# Mutating an antibody against bacterial ferredoxin

The target is a bacterial ferredoxin: MSYFQHHVFFCLNQRDKGESCCANLGAEAAFDHMKSRVKALKLNKNHEVRINRAGCLDRCELGPVMVVYPETIWYQFVDNDDIDEIIESHLVNGKPVERLMV

The starting antibody Fv, numbered sequentially along each chain, is: VH: QVQLQQSGPRLVRPSQTLSLTCAISGDSSSSSVDVLSWIRQSPSRGLEWLGRTGSKNTRFDDYAVSVKSRITVNPDTSRNQFTLQLNSVTPEDTALYYCARPDLEIDDSLDTFDYWGQGTLVTVSS VL: QSALTQPASVSGSPGQSITISCTGTSSNGRYLNLVSWYQQHPDKAPKVLLYEVSKRLSGVSSRFSGSKSGNTASLTISGLQAEDQADYHCSSLATITLVVFGGGTKLTVL

Structure prediction before any mutation:
């Protein structure tokens, strides 16, 4: 079904309807961090992990969110430590991070 | 050719702050990521990675668990330098300290250290 | 932080092949696809030989080769020469953010 073992989509600017999401430094910074860390770990090879931006994912009230396919697990996050925990626990070891699920 | 030149004191008293500087010279025009690590070596522990930080587009502020509460690695962009500060030192912090950085032209890995400073032997003694 | 296990010493005669192991735990062995190997002569800083298991740096002799099986990475030195006498270190990750070195292996050329 899924081309990648884990395909992550970042929702940018879901909660700020009518405003540009490209200036949201929290969500963009987290996306850049995750992409850089995944690349440094070589997880972006062999169809293991893919990280993409997405527009509206229809969960505006939750704030910055990402979703991981094929598991269909949604995460909220606050900082890069949360991002690193998702990478290590979920993307590397296959164990979703329950405290961050929404 | 990239060169790492270290400076700092060789003797530090217990409970004080160890402060070392690593100056980077040579043409380093090749990468958007400029990351430096500090590594120390002692007979009892071998090589021990302490932490890293970056000075350009990507900042990875990662510190070894054993020193995380006491360590800071900071860039000084005005002088192309990085500084290690290790607070509250004890004799267990006596070691040969190296700064080291990856060769980013090999790939995007942060965990391979191609360039090393000359080493600074720091003794922590009362 | 988890350690990588290396033998304390190995020895060989000129012309022989020797192998130095680097064994991770069940938790950090996962990251051994990113293992690097360093050579360190007395009073000198370490010098990287290999990265990502088997990739050699430019200028490193093809006598140095690397492999990995399960939770163990290996450095093999063929055609052993006197100048190969040094300490050898492996490094990899303990977690996705933390670098760890092995304890080091002293190679003696007999």
């Amino acid at each position: 079904m899924s081309y990648f073992q884990h395909h992550v989509f970042f929702c940018l600017n879901q909660r700020d309807k009518g405003e540009s999401c490209c200036a949201n430094l929290g969500a963009e910074a987290a996306f850049d961090h995750m992409k850089s860390r995944v690349k440094a770990l070589k997880l972006n090879k062999n169809h293991e992990v893919r990280i993409n931006r997405a527009g509206c994912l229809d969960r505006c009230e939750l704030g910055p969110v990402m979703v991981v396919y094929p598991e269909t697990i949604w995460y909220q996050f606050v900082d890069n430590d949360d991002i690193d925990e998702i990478i290590e626990s979920h993307l590397v070891n296959g164990k979703p991070v329950e405290r961050l699920m929404v | 050719q990239v060169q790492l030149q270290q400076s700092g004191p060789r003797l530090v008293r217990p409970s004080q702050t160890l402060s070392l500087t690593c100056a980077i010279s040579g043409d380093s025009s090749s990468s958007s990521v400029d990351v430096l690590s500090w590594i120390r070596q002692s007979p009892s522990r071998g090589l021990e990675w302490l932490g890293r930080t970056g000075s350009k587009n990507t900042r990875f502020d990662d510190y070894a668990v054993s020193v995380k509460s006491r360590i800071t690695v900071n860039p000084d962009t005005s002088r192309n330098q990085f500084t290690l500060q290790l607070n509250s030192v004890t004799p267990e912090d006596t070691a040969l300290y190296y700064c080291a950085r990856p060769d980013l032209e090999i790939d995007d890995s942060l965990d391979t250290f191609d360039y090393w400073g000359q080493g600074t032997l720091v003794t922590v003694s009362s | 932080q988890s350690a990588l296990t290396q033998p304390a010493s190995v020895s060989g005669s000129p012309g022989q092949s020797i192998t130095i192991s680097c064994t991770g735990t069940s938790s950090n062995g996962r990251y051994l696809n990113l293992v690097s190997w360093y050579q360190q002569h007395p009073d000198k800083a370490p010098k990287v030989l290999l990265y990502e298991v088997s990739k050699r740096l430019s200028g490193v002799s093809s006598r140095f080769s690397g492999s990995k099986s399960g939770n163990t990475a290996s450095l093999t030195i063929s055609g052993l020469q006197a100048e190969d006498q040094a300490d050898y270190h492996c490094s990899s990750l303990a977690t996705i953010t933390l670098v760890v070195f092995g304890g080091g292996t002293k190679l003696t050329v007999l």

Every structure and binding outcome here is a prediction, with no affinity measurement behind it.

## Heavy-chain D111H

What happens when histidine replaces the aspartate at heavy-chain 111, in CDR-H3? D111H is predicted to strengthen binding and joins the baseline, the design on which the next candidate is built. The aspartate has no lasting contact with the target, while the histidine just reaches target A40. An uncharged ring may suit that small nonpolar side chain better than a carboxylate does.

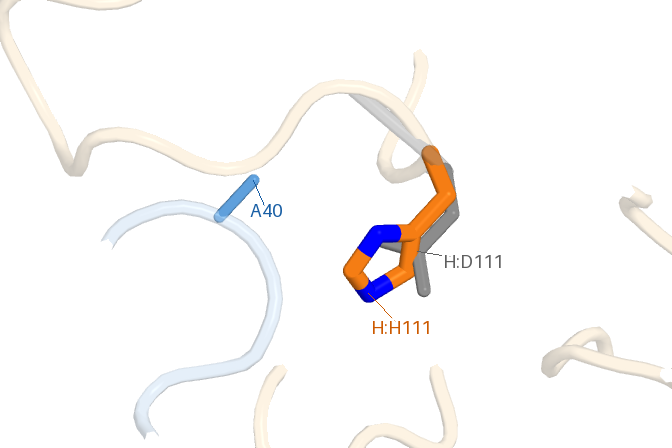
Heavy-chain D111H near target A40, with the old side chain in gray, the new one in orange and the target in blue. Dashes in these pictures mark polar contacts in a single prediction; some don't hold up in repeat predictions, and the text doesn't count them.

## Light-chain R30D

How does a charge reversal in CDR-L1, light-chain R30D, fare? Computed binding goes down sharply, so the arginine stays. It lies against target V92 and hydrogen-bonds to that residue's backbone, whereas the mutant cannot be placed reliably on the target. Aspartate is much shorter and cannot donate such a bond, which may account for the loss.

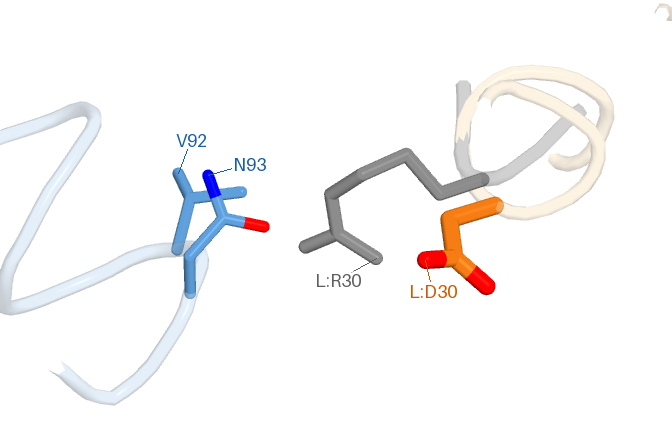
Light-chain R30D, laid onto the baseline's pose, near target V92 and N93.

## Heavy-chain D108N and light-chain I96L

What do two conservative mutations, heavy-chain D108N in CDR-H3 and light-chain I96L in CDR-L3, do together? They are expected to reduce affinity greatly, and neither is kept. In the baseline, heavy-chain D108 rests against target K39. Light-chain I96 nestles among target L41, D84, I87 and E88, with a backbone hydrogen bond to E88. The candidate has no dependable bound structure, and the lost charge, the shifted branch or both could be responsible.

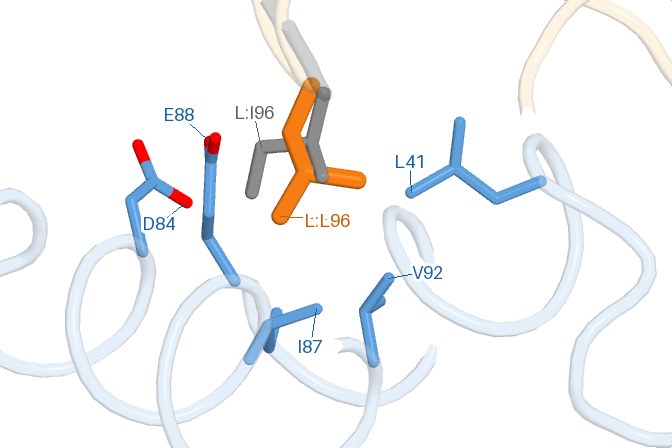
Light-chain I96L among target L41, D84, I87, E88 and V92.

## Heavy-chain F60Y and L110W

How do larger side chains fare, with heavy-chain F60Y in CDR-H2 and L110W in CDR-H3? This candidate is predicted to bind more weakly and is set aside. The phenylalanine packs against target H33, S36 and R37, while the tyrosine instead hydrogen-bonds to S36. The leucine sits against target A40, while the tryptophan only grazes R37 and A40. Both positions seem to lose close packing, though their effects cannot be separated.

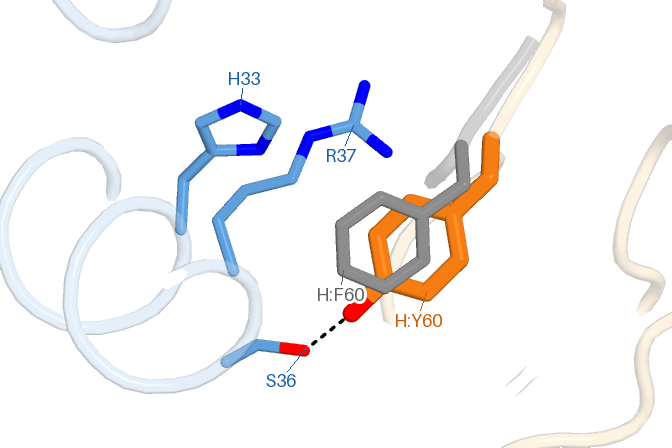
Heavy-chain F60Y beside target H33, S36 and R37.

## Heavy-chain F60N

What about a small polar residue at the same CDR-H2 position, heavy-chain F60N? It is computed to be strongly unfavorable, and the phenylalanine remains. With the ring gone from target H33, S36 and R37, no convincing complex emerges. This helical surface probably needs a broad nonpolar partner, which asparagine cannot supply.

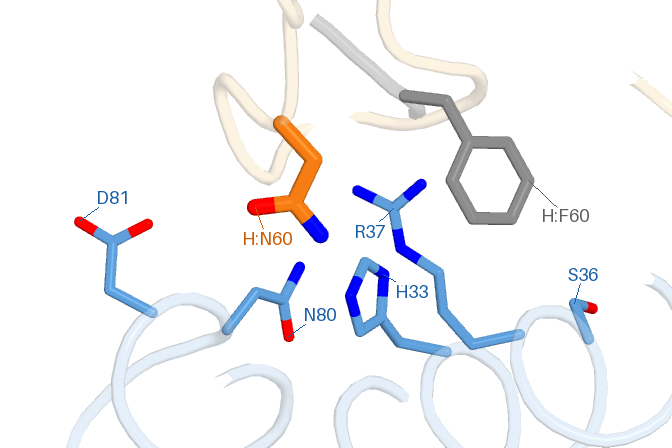
Heavy-chain F60N, overlaid on the baseline's pose, with target H33, S36, R37, N80 and D81.

## Light-chain I96V

What follows when light-chain I96V trims one carbon from a CDR-L3 side chain? Computed binding drops steeply, so the baseline keeps isoleucine. Valine still meets target L41, D84, I87 and E88 and preserves the backbone hydrogen bond to E88. The contacts therefore do not explain the loss.

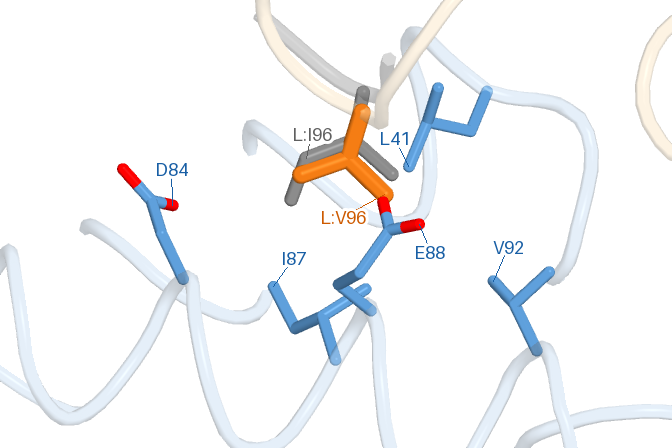
Light-chain I96V with target L41, D84, I87, E88 and V92.

## Heavy-chain S109F

How does CDR-H3 respond to an aromatic ring through heavy-chain S109F? The mutation is predicted to weaken binding greatly and is dropped. The serine only brushes target A40 and K42, and the mutant's placement is uncertain. There may be too little room for phenylalanine, either against the target or within the loop.

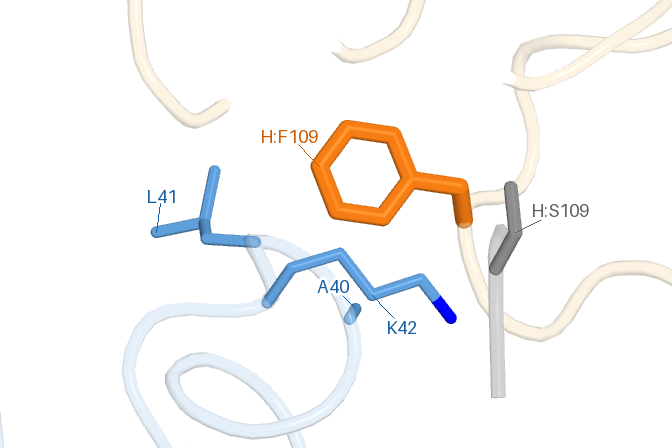
Heavy-chain S109F near target A40, L41 and K42.

## Light-chain T97E

What does a negative charge do in CDR-L3, as light-chain T97E? The candidate is predicted to bind far more weakly, and threonine stays. It lightly touches target R37 and D84, while the glutamate version yields no reliable complex. Glutamate might pair with the target's arginine, but repulsion from the aspartate or its own extra length plausibly outweighs that attraction.

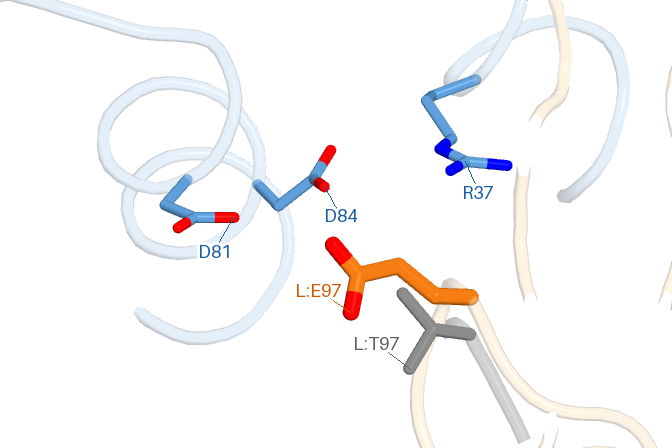
Light-chain T97E near target R37, D81 and D84.

## Heavy-chain R52D and light-chain T97E

What if light-chain T97E comes with heavy-chain R52D in CDR-H2? The pair is computed to be highly unfavorable, leaving the baseline unchanged. Heavy-chain R52 lies near the likewise positive target R37, so an acid there could remove a repulsion, yet no trustworthy bound structure results. Because light-chain T97E, beside target R37 and D84, is already damaging alone, this says little about R52D itself.

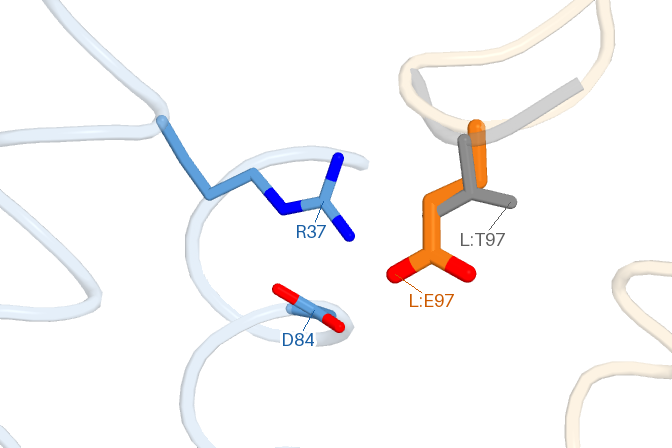
Light-chain T97E with target R37 and D84.

## Heavy-chain T58S and light-chain R30H

Where do heavy-chain T58S in CDR-H2 and light-chain R30H in CDR-L1 lead? Computed binding falls a long way, and both are discarded. The threonine skims target D32, H33 and S36, while the arginine packs against target V92 and bonds to its backbone. The candidate's contacts are uncertain. Losing arginine's reach would fit the result for light-chain R30D, but the serine could contribute too.

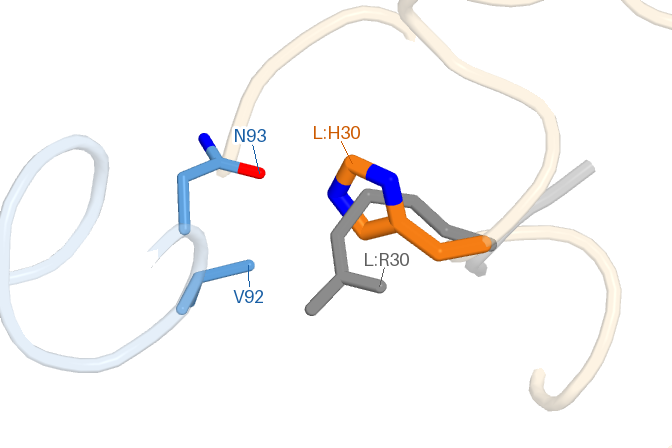
Light-chain R30H beside target V92 and N93.

## Heavy-chain D107N

What comes of neutralizing a CDR-H3 acid with heavy-chain D107N? Predicted binding is essentially unchanged, and the baseline retains aspartate. Its contact with target K42 is marginal, and the asparagine has no persistent partner on the target. The charge appears to contribute little in this setting.

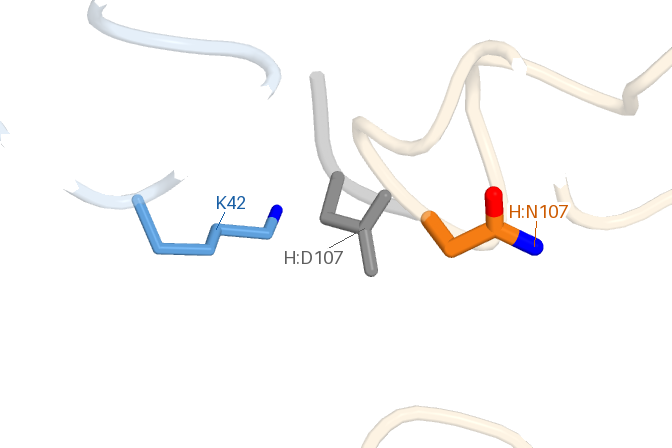
Heavy-chain D107N near target K42.

## Light-chain L93T

How does the smaller, more polar side chain of light-chain L93T fare in CDR-L3? It is expected to reduce affinity severely and is not carried forward. The leucine makes only glancing contact with target L41, and the mutant cannot be positioned with confidence. So faint a contact hardly explains the loss, though leucine may also support the loop's shape.

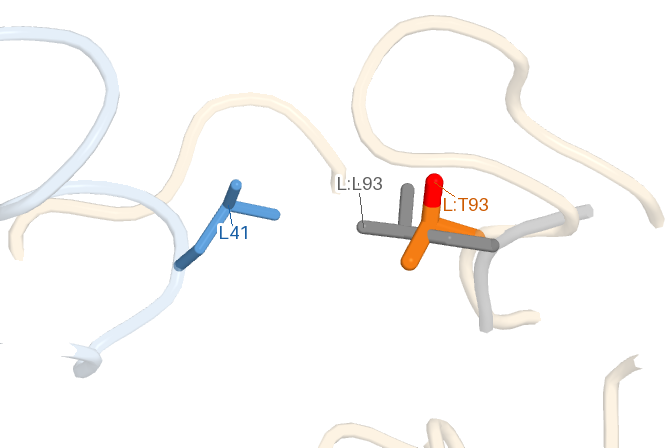
Light-chain L93T near target L41.

## Heavy-chain S109N and light-chain T95K

What results from combining heavy-chain S109N in CDR-H3 with light-chain T95K in CDR-L3? Computed binding goes up, and both mutations enter the baseline. The asparagine gives up serine's faint contacts with target A40 and K42. The lysine lies against target E88, which threonine scarcely reaches. A long, positive side chain beside a glutamate is a plausible source of the gain, but neither mutation is tested alone, so the credit belongs to the pair.

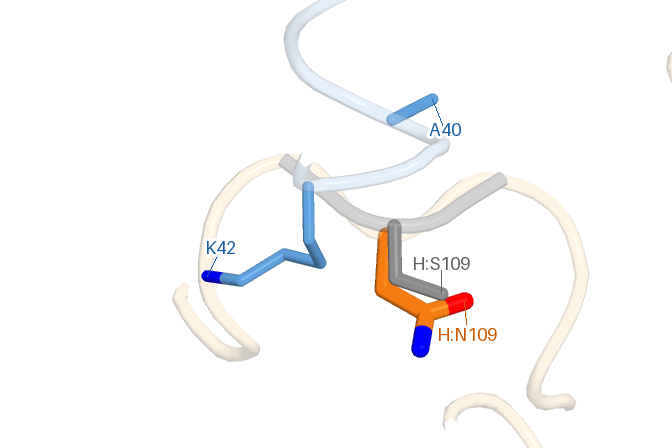
Heavy-chain S109N near target A40 and K42.

## Heavy-chain T58Q and light-chain R30L

How do heavy-chain T58Q in CDR-H2 and light-chain R30L in CDR-L1 affect this baseline? Together they are predicted to weaken binding drastically, and neither is adopted. The threonine lightly meets target D32 and S36, and the arginine rests on target V92. Leucine might seem a natural partner for valine, but the candidate settles into no reliable complex. Arginine's length and polar tip may matter, although the glutamine could also be at fault.

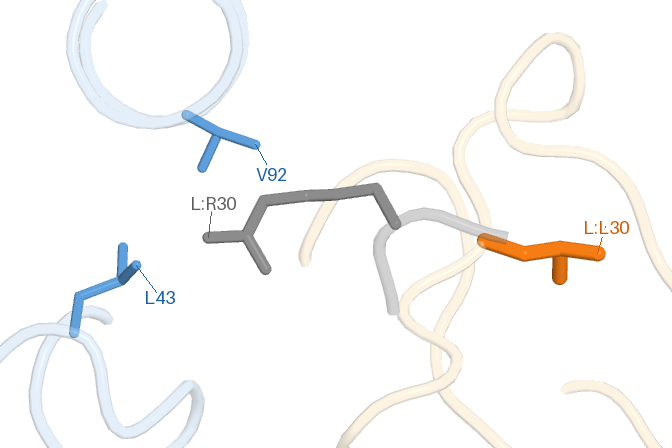
Light-chain R30L, placed on the baseline's pose, near target L43 and V92.

## Light-chain L98E

What happens when light-chain L98E trades a nonpolar CDR-L3 residue for an acid? The mutation is expected to enhance affinity and becomes part of the baseline. Neither leucine nor glutamate holds a steady contact with the target, so contacts leave the gain unexplained. An indirect effect on loop shape or overall charge is possible.

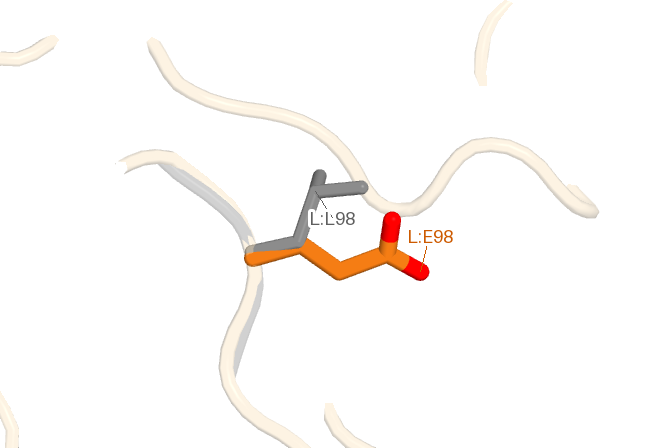
Light-chain L98E, with no target residue close enough to be drawn.

## Light-chain I96V on the updated baseline

How does light-chain I96V fare with light-chain K95 and E98 now in its loop? The candidate is predicted to bind more weakly, so isoleucine stays. Valine keeps the packing against target L41 and E88 and the backbone hydrogen bond to E88, but loses target D84 and I87. Isoleucine's extra carbon probably helps fill this site, which would fit the losses on both baselines.

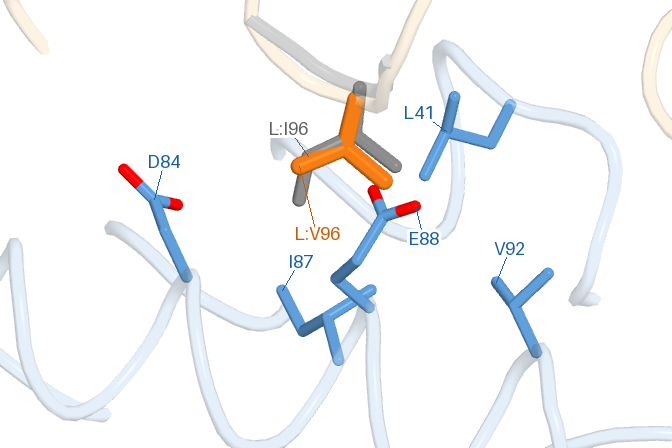
Light-chain I96V among target L41, D84, I87, E88 and V92.

## Heavy-chain R59E and light-chain L32P

What is the effect of heavy-chain R59E in CDR-H2 together with light-chain L32P in CDR-L1? The combination is computed to be very unfavorable, and the baseline stands. Neither original residue has a sustained target contact, and the candidate's placement is unreliable, so contacts offer no explanation. Proline might distort the loop carrying light-chain R30 and Y31, or the charge reversal might disturb CDR-H2.

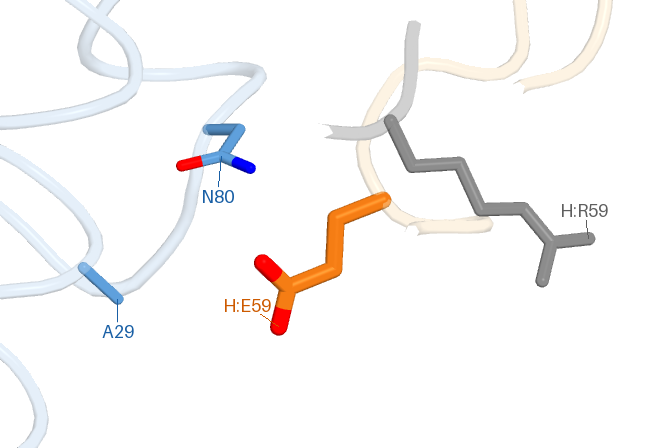
Heavy-chain R59E, laid onto the baseline's pose, near target A29 and N80.

## The resulting design

The best design overall carries heavy-chain D111H and S109N with light-chain T95K and L98E. It is predicted to bind far more tightly than the start, and its interface is modelled with confidence.

Its sequence is: VH: QVQLQQSGPRLVRPSQTLSLTCAISGDSSSSSVDVLSWIRQSPSRGLEWLGRTGSKNTRFDDYAVSVKSRITVNPDTSRNQFTLQLNSVTPEDTALYYCARPDLEIDDNLHTFDYWGQGTLVTVSS VL: QSALTQPASVSGSPGQSITISCTGTSSNGRYLNLVSWYQQHPDKAPKVLLYEVSKRLSGVSSRFSGSKSGNTASLTISGLQAEDQADYHCSSLAKITEVVFGGGTKLTVL

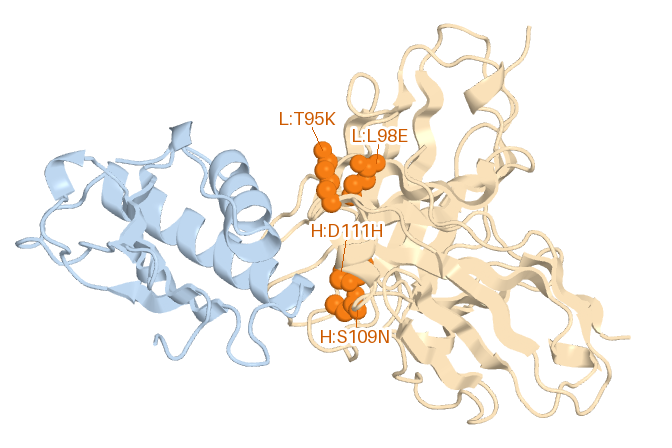
The whole final complex, with the target in pale blue, the antibody in pale orange and the side chains that differ from the start as orange spheres.

## What this ferredoxin wants from a binder

The predictions favor closely fitted side chains on a mostly helical site. Light-chain 96 does best as isoleucine, which fits among target L41, D84, I87 and E88. Heavy-chain 60 favors phenylalanine across target H33, S36 and R37. Light-chain 30 favors arginine, which in the final model lies against target V92 and N93 and hydrogen-bonds to N93. Target A40 is covered by heavy-chain L110 and H111, with histidine preferred to aspartate at 111.

Other contacts surround these in the final model. Light-chain Y31 hydrogen-bonds to target E88, and light-chain L34 rests on target L41 and K42. Salt bridges join heavy-chain framework D62 to target R37 and light-chain E52 to target K42. None of these antibody positions is varied, so their importance is inferred from structure alone. Heavy-chain D107 also pairs with target K42, though neutralizing it on an earlier baseline makes little predicted difference.

Positions with faint or absent contacts matter too. The predictions favor light-chain L93, T97 and E98, along with heavy-chain N109 and light-chain K95 as a pair. They argue against shortening light-chain I96, removing the ring of heavy-chain F60, placing a bulky aromatic at heavy-chain 109, or putting an acid at light-chain 30 or 97.